Designing a nanobody against a putative plasmid stability protein

The target is a putative plasmid stability protein from Acaryochloris, possibly a single domain of it.

Target sequence: MIILDTNVVSELMKSAPSSQVLNWMRDQDQRDLAVTVITLAEIYCGLGRLPEGRRRANLHRRFETFIDTGFQDRLLSFEPQAAVAYGKLCNTRLQQGLHADAFDMMIVAISQVYCCAMTKGRS

Starting nanobody: QVQLQESGGGLVQAGGSLRLSCAASGSKISLAYMTWYRQAPGKQREWVATMKTSGSVNYASSVEGRFTLSRDNAKNTVYLQMNSLKPEDTAVYYCNLKRFIDEYWGQGTQVTVSS

This is the structural model for those sequences.
């Protein structure tokens, strides 16, 4: 199972996504793809920063369509097991002197619970 | 492979009704978002209504209360019931099927509302 990162999802939301991303997506078995609720939160936050209007409404509809028709059963939640994994990940990175974004660490923690690979840029 | 065929357009007097149909092949409408758009001459394409996979429907404010989007999964067909038609509803109406990263369009059906 491959978790799509926020960058891949954001690219697919564009009116004209890159052919490289589209071709990669079409080469995958849709059943092997997953998205975390953390990515949903990031996308909704980004949509809320856009001015109200036709463009925001269209992007919102594209996003909801993409999620509902592609990932209904493969939206991965941040459950207690992921919270435990997050705590370990956070302390490991602090001991290594690394800065880490909280949302990135939550996605990694979810991926560890589900034993998932991640798309380019996080795994 | 996926094909959408609209029908039911025509000429109607203001205040009248029409029922548009969109028959799909090559994809199940129950697994997709089914949308109607319309485009009047010289204007941008306008969103009219969308049915989600759950069967719930959202409408543009300009048509809410007058238009009803429904589906028949056994016939793989969506219907747009258009009541209380106005001259401003005159347009080519397009059926759209969106699933995952793929999107498909019908060729459109003309609706003309005379005053």
């Amino acid at each position: 199972m491959i978790i799509l990162d926020t960058n891949v999802v954001s690219e697919l939301m564009k009116s004209a996504p890159s052919s490289q991303v589209l071709n990669w997506m079409r080469d995958q078995d849709q059943r092997d793809l997953a998205v975390t609720v953390i990515t949903l939160a990031e996308i909704y936050c980004g949509l809320g920063r856009l001015p109200e209007g036709r463009r925001r409404a269209n992007l919102h509809r594209r996003f909801e369509t993409f999620i509902d028709t592609g990932f209904q059963d493969r939206l991965l939640s941040f459950e207690p097991q992921a919270a435990v994994a997050y705590g370990k990940l956070c302390n490991t990175r602090l001991q290594q002197g690394l800065h880490a974004d909280a949302f990135d660490m939550m996605i990694v923690a979810i991926s560890q619970v589900y034993c998932c690979a991640m798309t380019k840029g996080r795994s | 492979q996926v094909q959408l065929q609209e029908s039911g357009g025509g000429l109607v007097q203001a205040g009248g009704s029409l029922r548009l149909s969109c028959a799909a092949s090559g994809s199940k409408i129950s697994l997709a978002y089914m949308t109607w758009y319309r485009q009047a001459p010289g204007k941008q394409r306008e969103w009219v209504a969308t049915m989600k996979t759950s069967g719930s429907v959202n409408y543009a404010s300009s048509v809410e209360g007058r238009f009803t989007l429904s589906r028949d999964n056994a016939k793989n067909t969506v219907y747009l019931q258009m009541n209380s038609l106005k001259p401003e509803d005159t347009a080519v109406y397009y059926c759209n099927l969106k699933r995952f990263i793929d999107e498909y369009w019908g060729q459109g059906t003309q609706v003309t509302v005379s005053s």

The site is mostly helical. It combines hydrophobic target residues (L12, M25, F66) with polar and charged ones (R26, Q30, E64, T65, D68, T69), and continues past G70 into a loop from F71 to R74. Numbering runs sequentially along each chain and follows no antibody scheme. Every structure and binding effect here is computed, not measured.

At the start, binder F100 and I101 in CDR3 cover the hydrophobic patch, and Y33 in CDR1 hydrogen-bonds to target D68. Binder K52 and D102 form salt bridges with target E64 and R26, respectively. Each variant is built on the template, meaning the best design so far, and compared with it.

1. With F100G and E103S introduced, predicted affinity falls. Binder F100 lies against target M25, Q30, F66, G70 and F71, and its backbone hydrogen-bonds to T69, while binder E103 has no lasting contact. The variant cannot be placed reliably. Loss of the ring is a plausible cause, but the two changes are not separated.

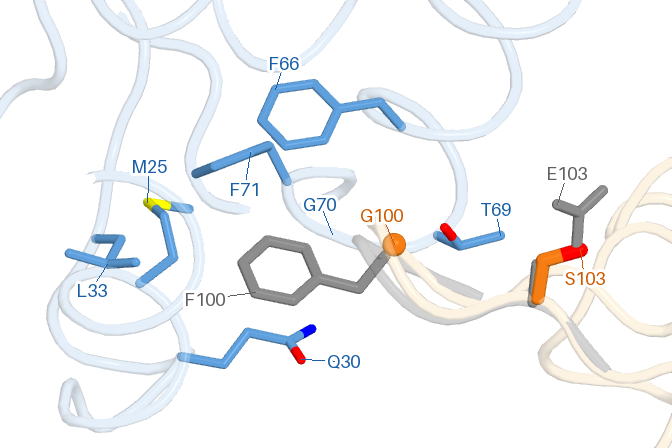
F100G and E103S laid onto the template's pose near target M25, Q30, F66 and F71, with the old side chain gray, the new orange and target residues blue. Throughout, dashed lines are the polar contacts of just the one model drawn; some don't hold up in repeat predictions, and the text doesn't count them.

2. Against the target, the F100S variant is predicted to perform worse than the template. Again no dependable binding mode emerges. Small, polar serine probably leaves the surface around target F66 and F71 uncovered.

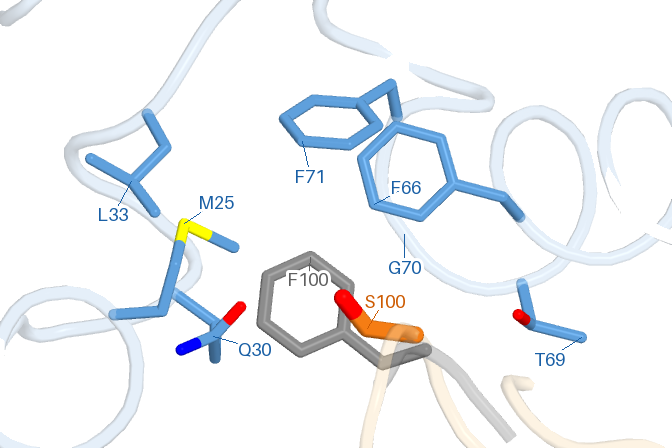
F100S near target M25, Q30, F66 and F71.

3. As long as F100M is included, the binder is expected to outbind the template by a wide margin. Methionine keeps the ring's contacts except target M25, which binder I101 also leaves. Binder T53 gains contact with target T69 and a hydrogen bond to Q72. A flexible hydrophobic chain may let the nanobody settle more comfortably. F100M enters the template.

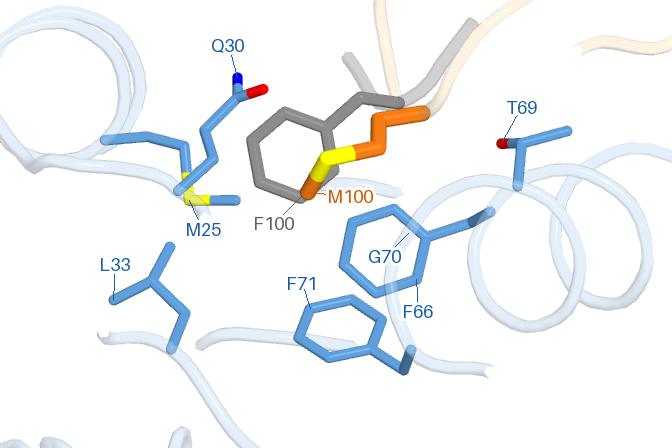
F100M near target Q30, F66, G70 and F71.

4. Next comes Y33F, and the prediction is much weaker binding. Binder Y33 rests on target T65, D68 and T69 and hydrogen-bonds to D68. With phenylalanine, the pose becomes uncertain. Only a hydroxyl is removed, which suggests that the D68 carboxylate needs a polar partner here.

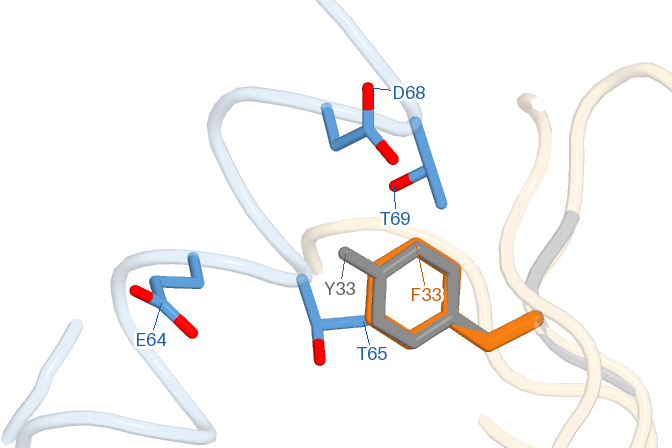
Y33F laid onto the template's pose near target T65, D68 and T69.

5. With T53Y in place, computed affinity drops sharply. Binder T53 in CDR2 sits against target D68 and T69 and hydrogen-bonds to D68 and Q72. Tyrosine yields no trustworthy complex. It retains a hydroxyl, but its ring is probably too bulky for this spot.

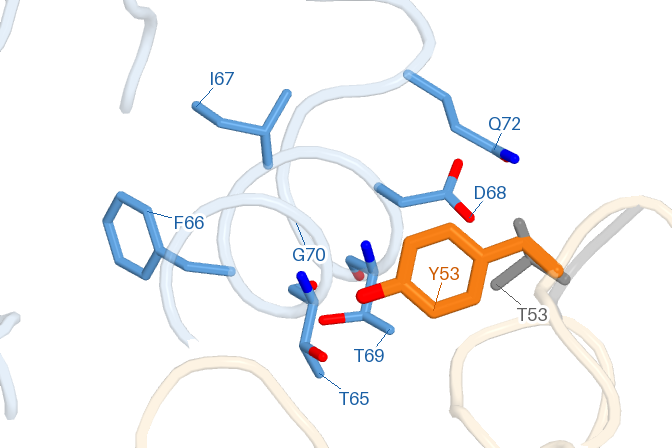
T53Y laid onto the template's pose near target D68, T69 and Q72.

6. The I101F variant is predicted to perform far worse than the template. Binder I101 nestles against target L12 and F66, whereas the variant has no well-defined placement. Both side chains are hydrophobic, so size or shape is the likely problem.

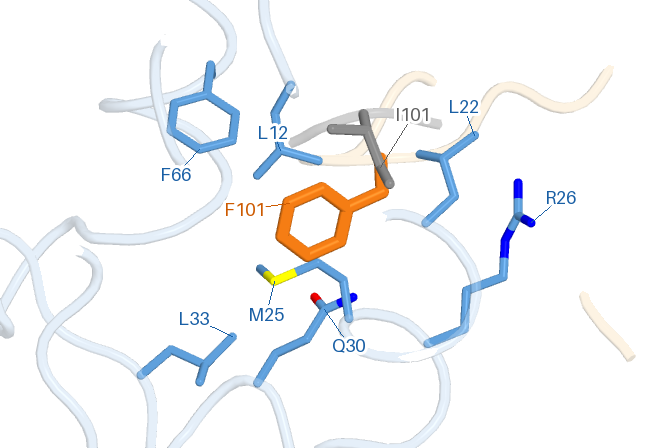
I101F near target L12, M25 and F66.

7. Carrying M100L, the binder is expected to fall far short of the template. Methionine reaches target Q30, F66, G70 and F71, but leucine gives no credible pose. The two are similar in size, so leucine's branched, shorter chain may simply fit less well.

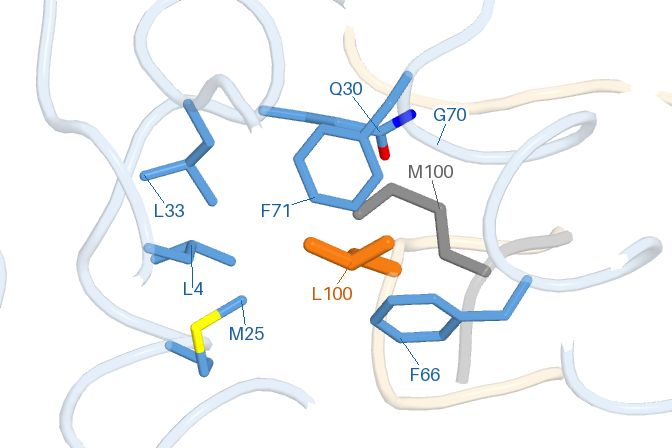
M100L near target Q30, F66, G70 and F71.

8. For T53E with I101V, the prediction is a large loss of binding, and the arrangement of the complex is unresolved. Glutamate would put negative charge beside target D68, where threonine hydrogen-bonds. Valine would shorten the binder's reach toward target L12 and F66. Either change, or both, could be responsible.

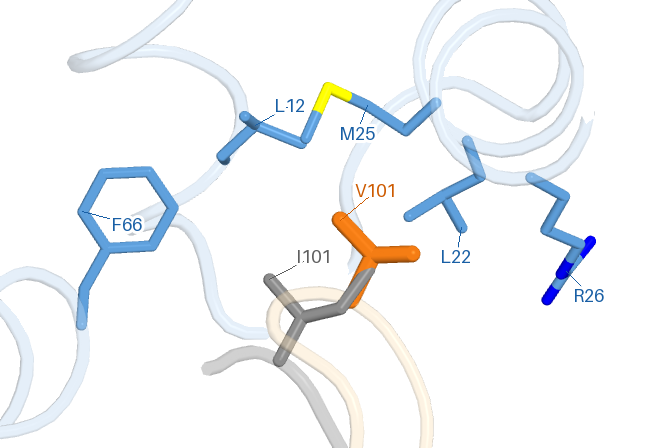
I101V near target L12, M25 and F66.

9. With T53L introduced, predicted affinity falls steeply, and the binder finds no convincing position. Leucine is larger than threonine and cannot make its side-chain hydrogen bonds near target D68 and Q72. Taken with tyrosine, this suggests that the position suits a small polar residue.

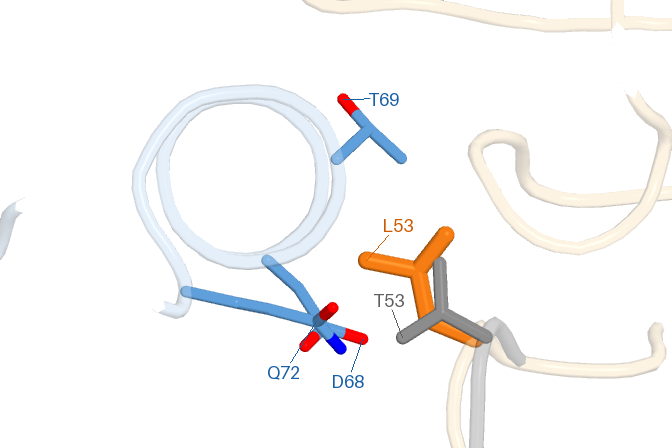
T53L laid onto the template's pose near target D68, T69 and Q72.

10. Against the target, the R99K variant is modelled as better than the template. Binder R99 hydrogen-bonds to target Q30, while lysine bonds to the backbone of T69. The charge is unchanged, so the gain may come from securing CDR3 to a residue already held by the backbone of binder M100. R99K is carried forward.

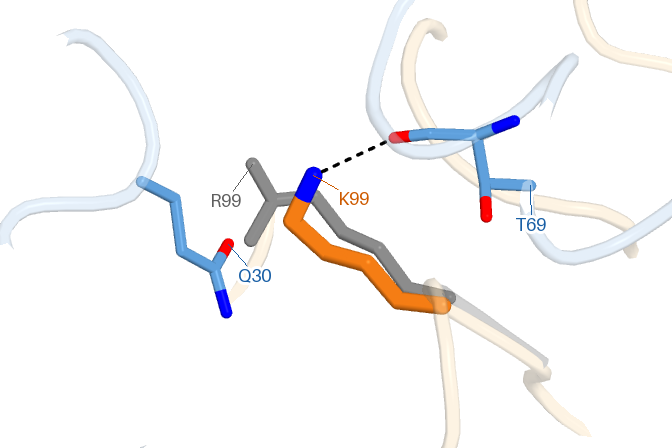
R99K near target Q30 and T69.

11. With the reversion M100F included, the binder is expected to underperform the template badly. Phenylalanine keeps methionine's contacts and adds target M25. Binder Q44, K52 and I101 also regain contacts with target R54, E64 and R26, respectively. However, binder T53 and K99 both lose their hold on target T69, which may matter more than the added contacts.

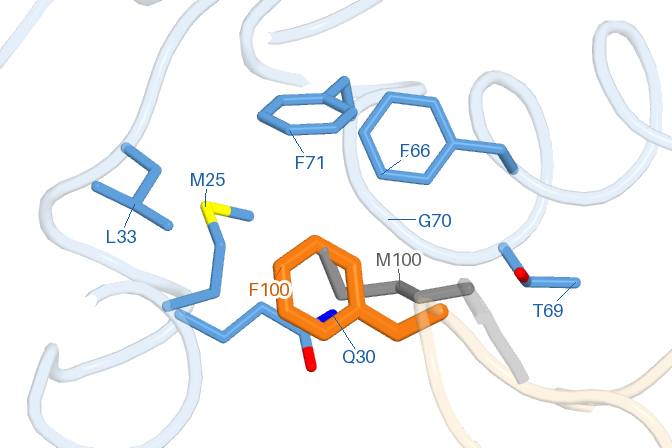
M100F near target M25, F66, T69 and F71.

12. Now consider K98E, which has no clear predicted effect on binding. Like lysine, glutamate leans on target T65, and it adds a salt bridge to R61. The cost of shedding water may offset this pairing. The template keeps K98.

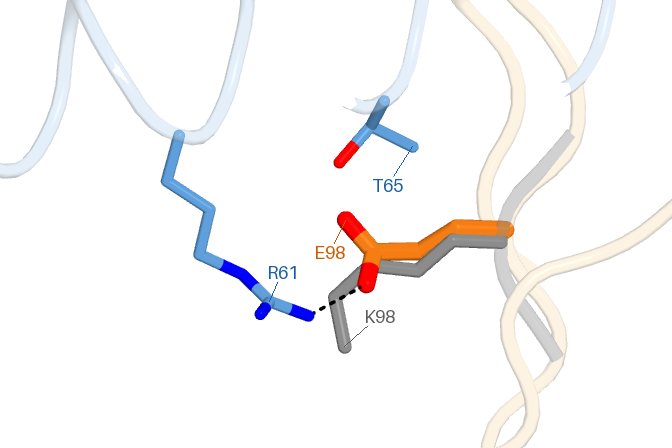
K98E near target R61 and T65.

13. With Y33R introduced, computed affinity holds steady. Arginine covers target T65, D68 and T69 as tyrosine does, and turns the hydrogen bond to D68 into a salt bridge. Binder T53 gains backbone-mediated hydrogen bonds with D68, and binder K99 one with target Q30. Unlike phenylalanine, both tolerated residues can donate a hydrogen bond to D68. Y33 stays.

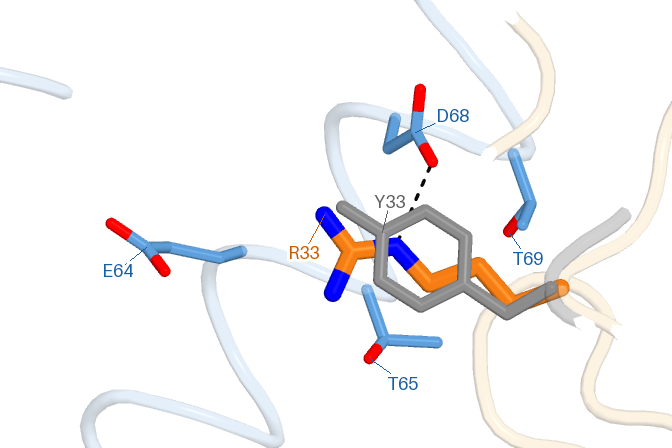
Y33R near target T65, D68 and T69.

14. The L31R variant is predicted to perform on par with the template. Leucine and arginine alike only graze target T69, so the new charge apparently finds no partner. The change is not kept.

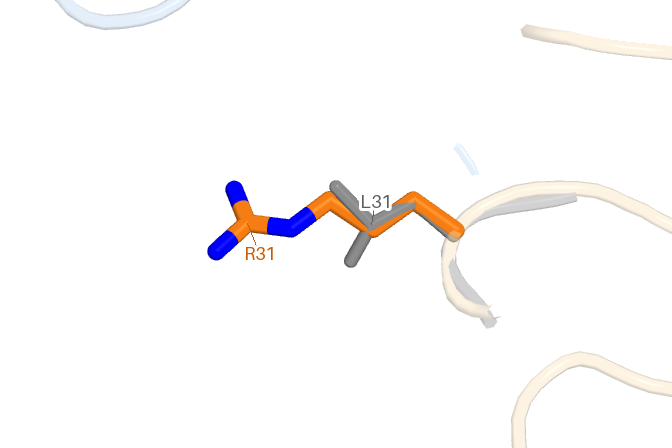
L31R, with no target residue close enough to be drawn.

15. When L31R and D102Y are included together, the binder is expected to outbind the template. Binder R31 now goes from skimming target T69 to a salt bridge with D73, although it also nears the like charge of R74. Y102 gives up aspartate's salt bridge to target R26 and only brushes M25, R26 and Q30. Since L31R alone is neutral in the predictions, D102Y seems to contribute, by itself or through the combination. Both join the template.

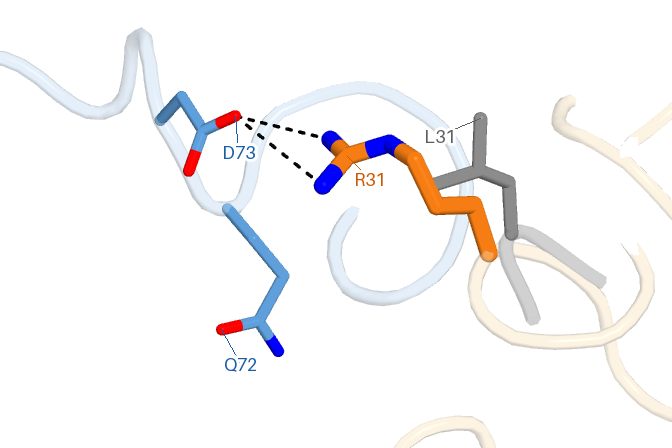
L31R near target Q72 and D73.

16. For T50Q, the prediction is essentially unchanged binding. Neither threonine nor glutamine makes a persistent target contact, and binder K98 slips off target T65 at no evident cost. T50 is retained.

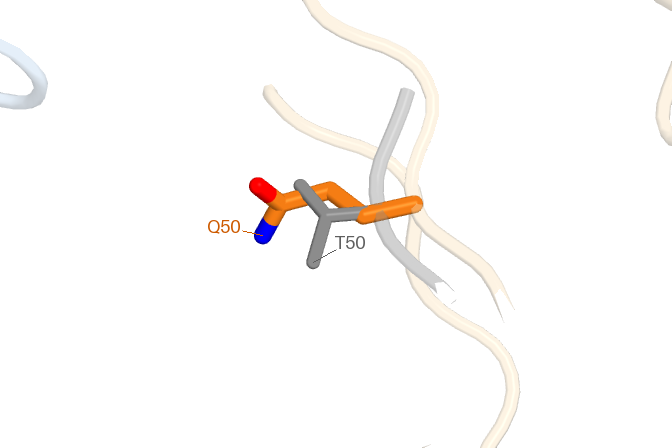
T50Q, with no target residue close enough to be drawn.

17. With T50Q and K98E introduced together, predicted affinity stays level. Binder Q50 now comes just within reach of target R61, while E98 forms a salt bridge with it and keeps lysine's contact with T65. Engaging R61 again appears to add little, and the template stands.

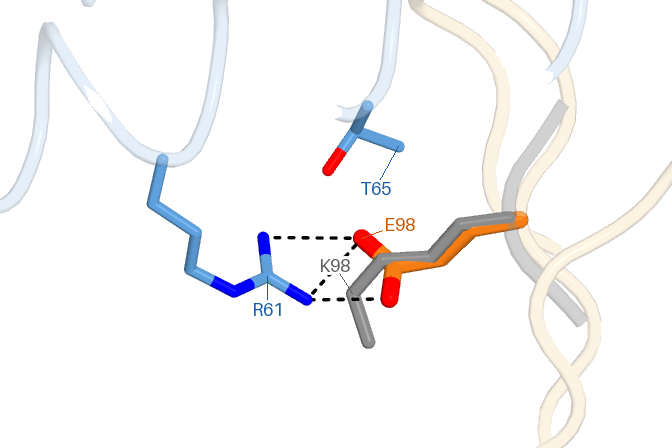
K98E near target R61 and T65.

18. Against the target, the Y102L variant is predicted to do far worse than the template. Tyrosine makes only glancing contact with target M25, R26 and Q30, and leucine makes none that lasts. These contacts do not explain so large a loss. An effect on the shape of CDR3 is possible.

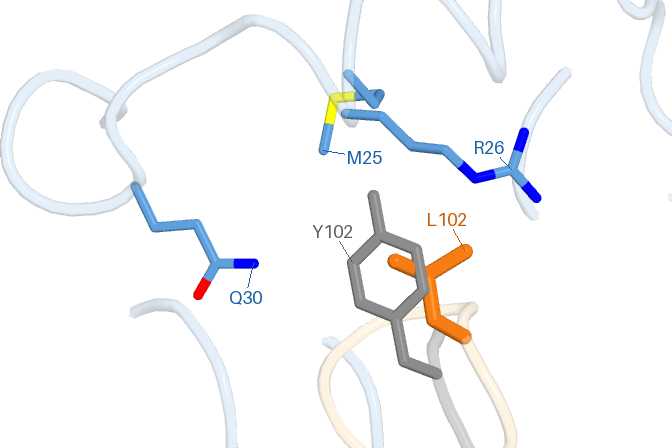
Y102L near target M25, R26 and Q30.

19. With K99R and M100F both included, the binder is expected to trail the template by a long way. Arginine loses lysine's hydrogen bond to the target T69 backbone and only skirts Q30 and T69. Phenylalanine trades target G70 for M25. Binder Y102 settles against target R26, but binder R31 loses its salt bridge to D73. The changes are not separated here, though the result agrees with the earlier comparisons at both positions.

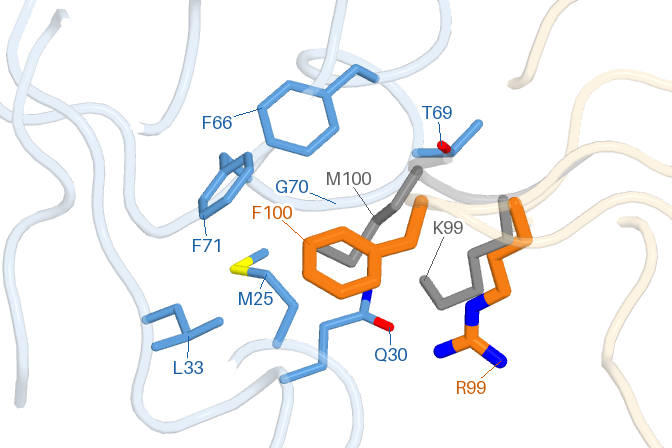
M100F and K99R near target Q30, F66, T69 and F71.

The best design overall is variant 15, which carries L31R, R99K, F100M and D102Y. It is predicted to bind far better than the starting nanobody, with moderate confidence in the modelled interface.

Final nanobody: QVQLQESGGGLVQAGGSLRLSCAASGSKISRAYMTWYRQAPGKQREWVATMKTSGSVNYASSVEGRFTLSRDNAKNTVYLQMNSLKPEDTAVYYCNLKKMIYEYWGQGTQVTVSS

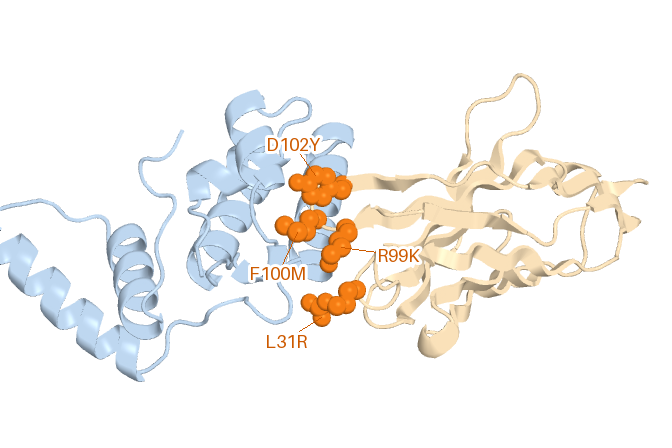
The whole final complex, with the target pale blue, the binder pale orange and side chains that differ from the start as orange spheres.

The predictions favor a binder that fills the hydrophobic patch around target F66 and holds D68 and T69 with well-placed polar groups. Binder position 100 does best with flexible, unbranched methionine against target Q30, F66, G70 and F71. Position 101 suits isoleucine against L12 and F66, and position 99 suits lysine, which reaches the T69 backbone. Beside target D68, position 33 wants a hydrogen-bond donor, either tyrosine or arginine, and position 53 wants small, polar threonine. R31, pairing with target D73, is favored in combination with Y102, whose role remains unclear.

The same predictions argue against serine, leucine or phenylalanine at binder position 100, phenylalanine at 33 or 101, bulkier residues at 53 and leucine at 102. Positions 50 and 98 tolerate the changes tried, but a salt bridge to target R61 brings no computed benefit. On this target, side-chain fit appears to matter more than simply adding contacts.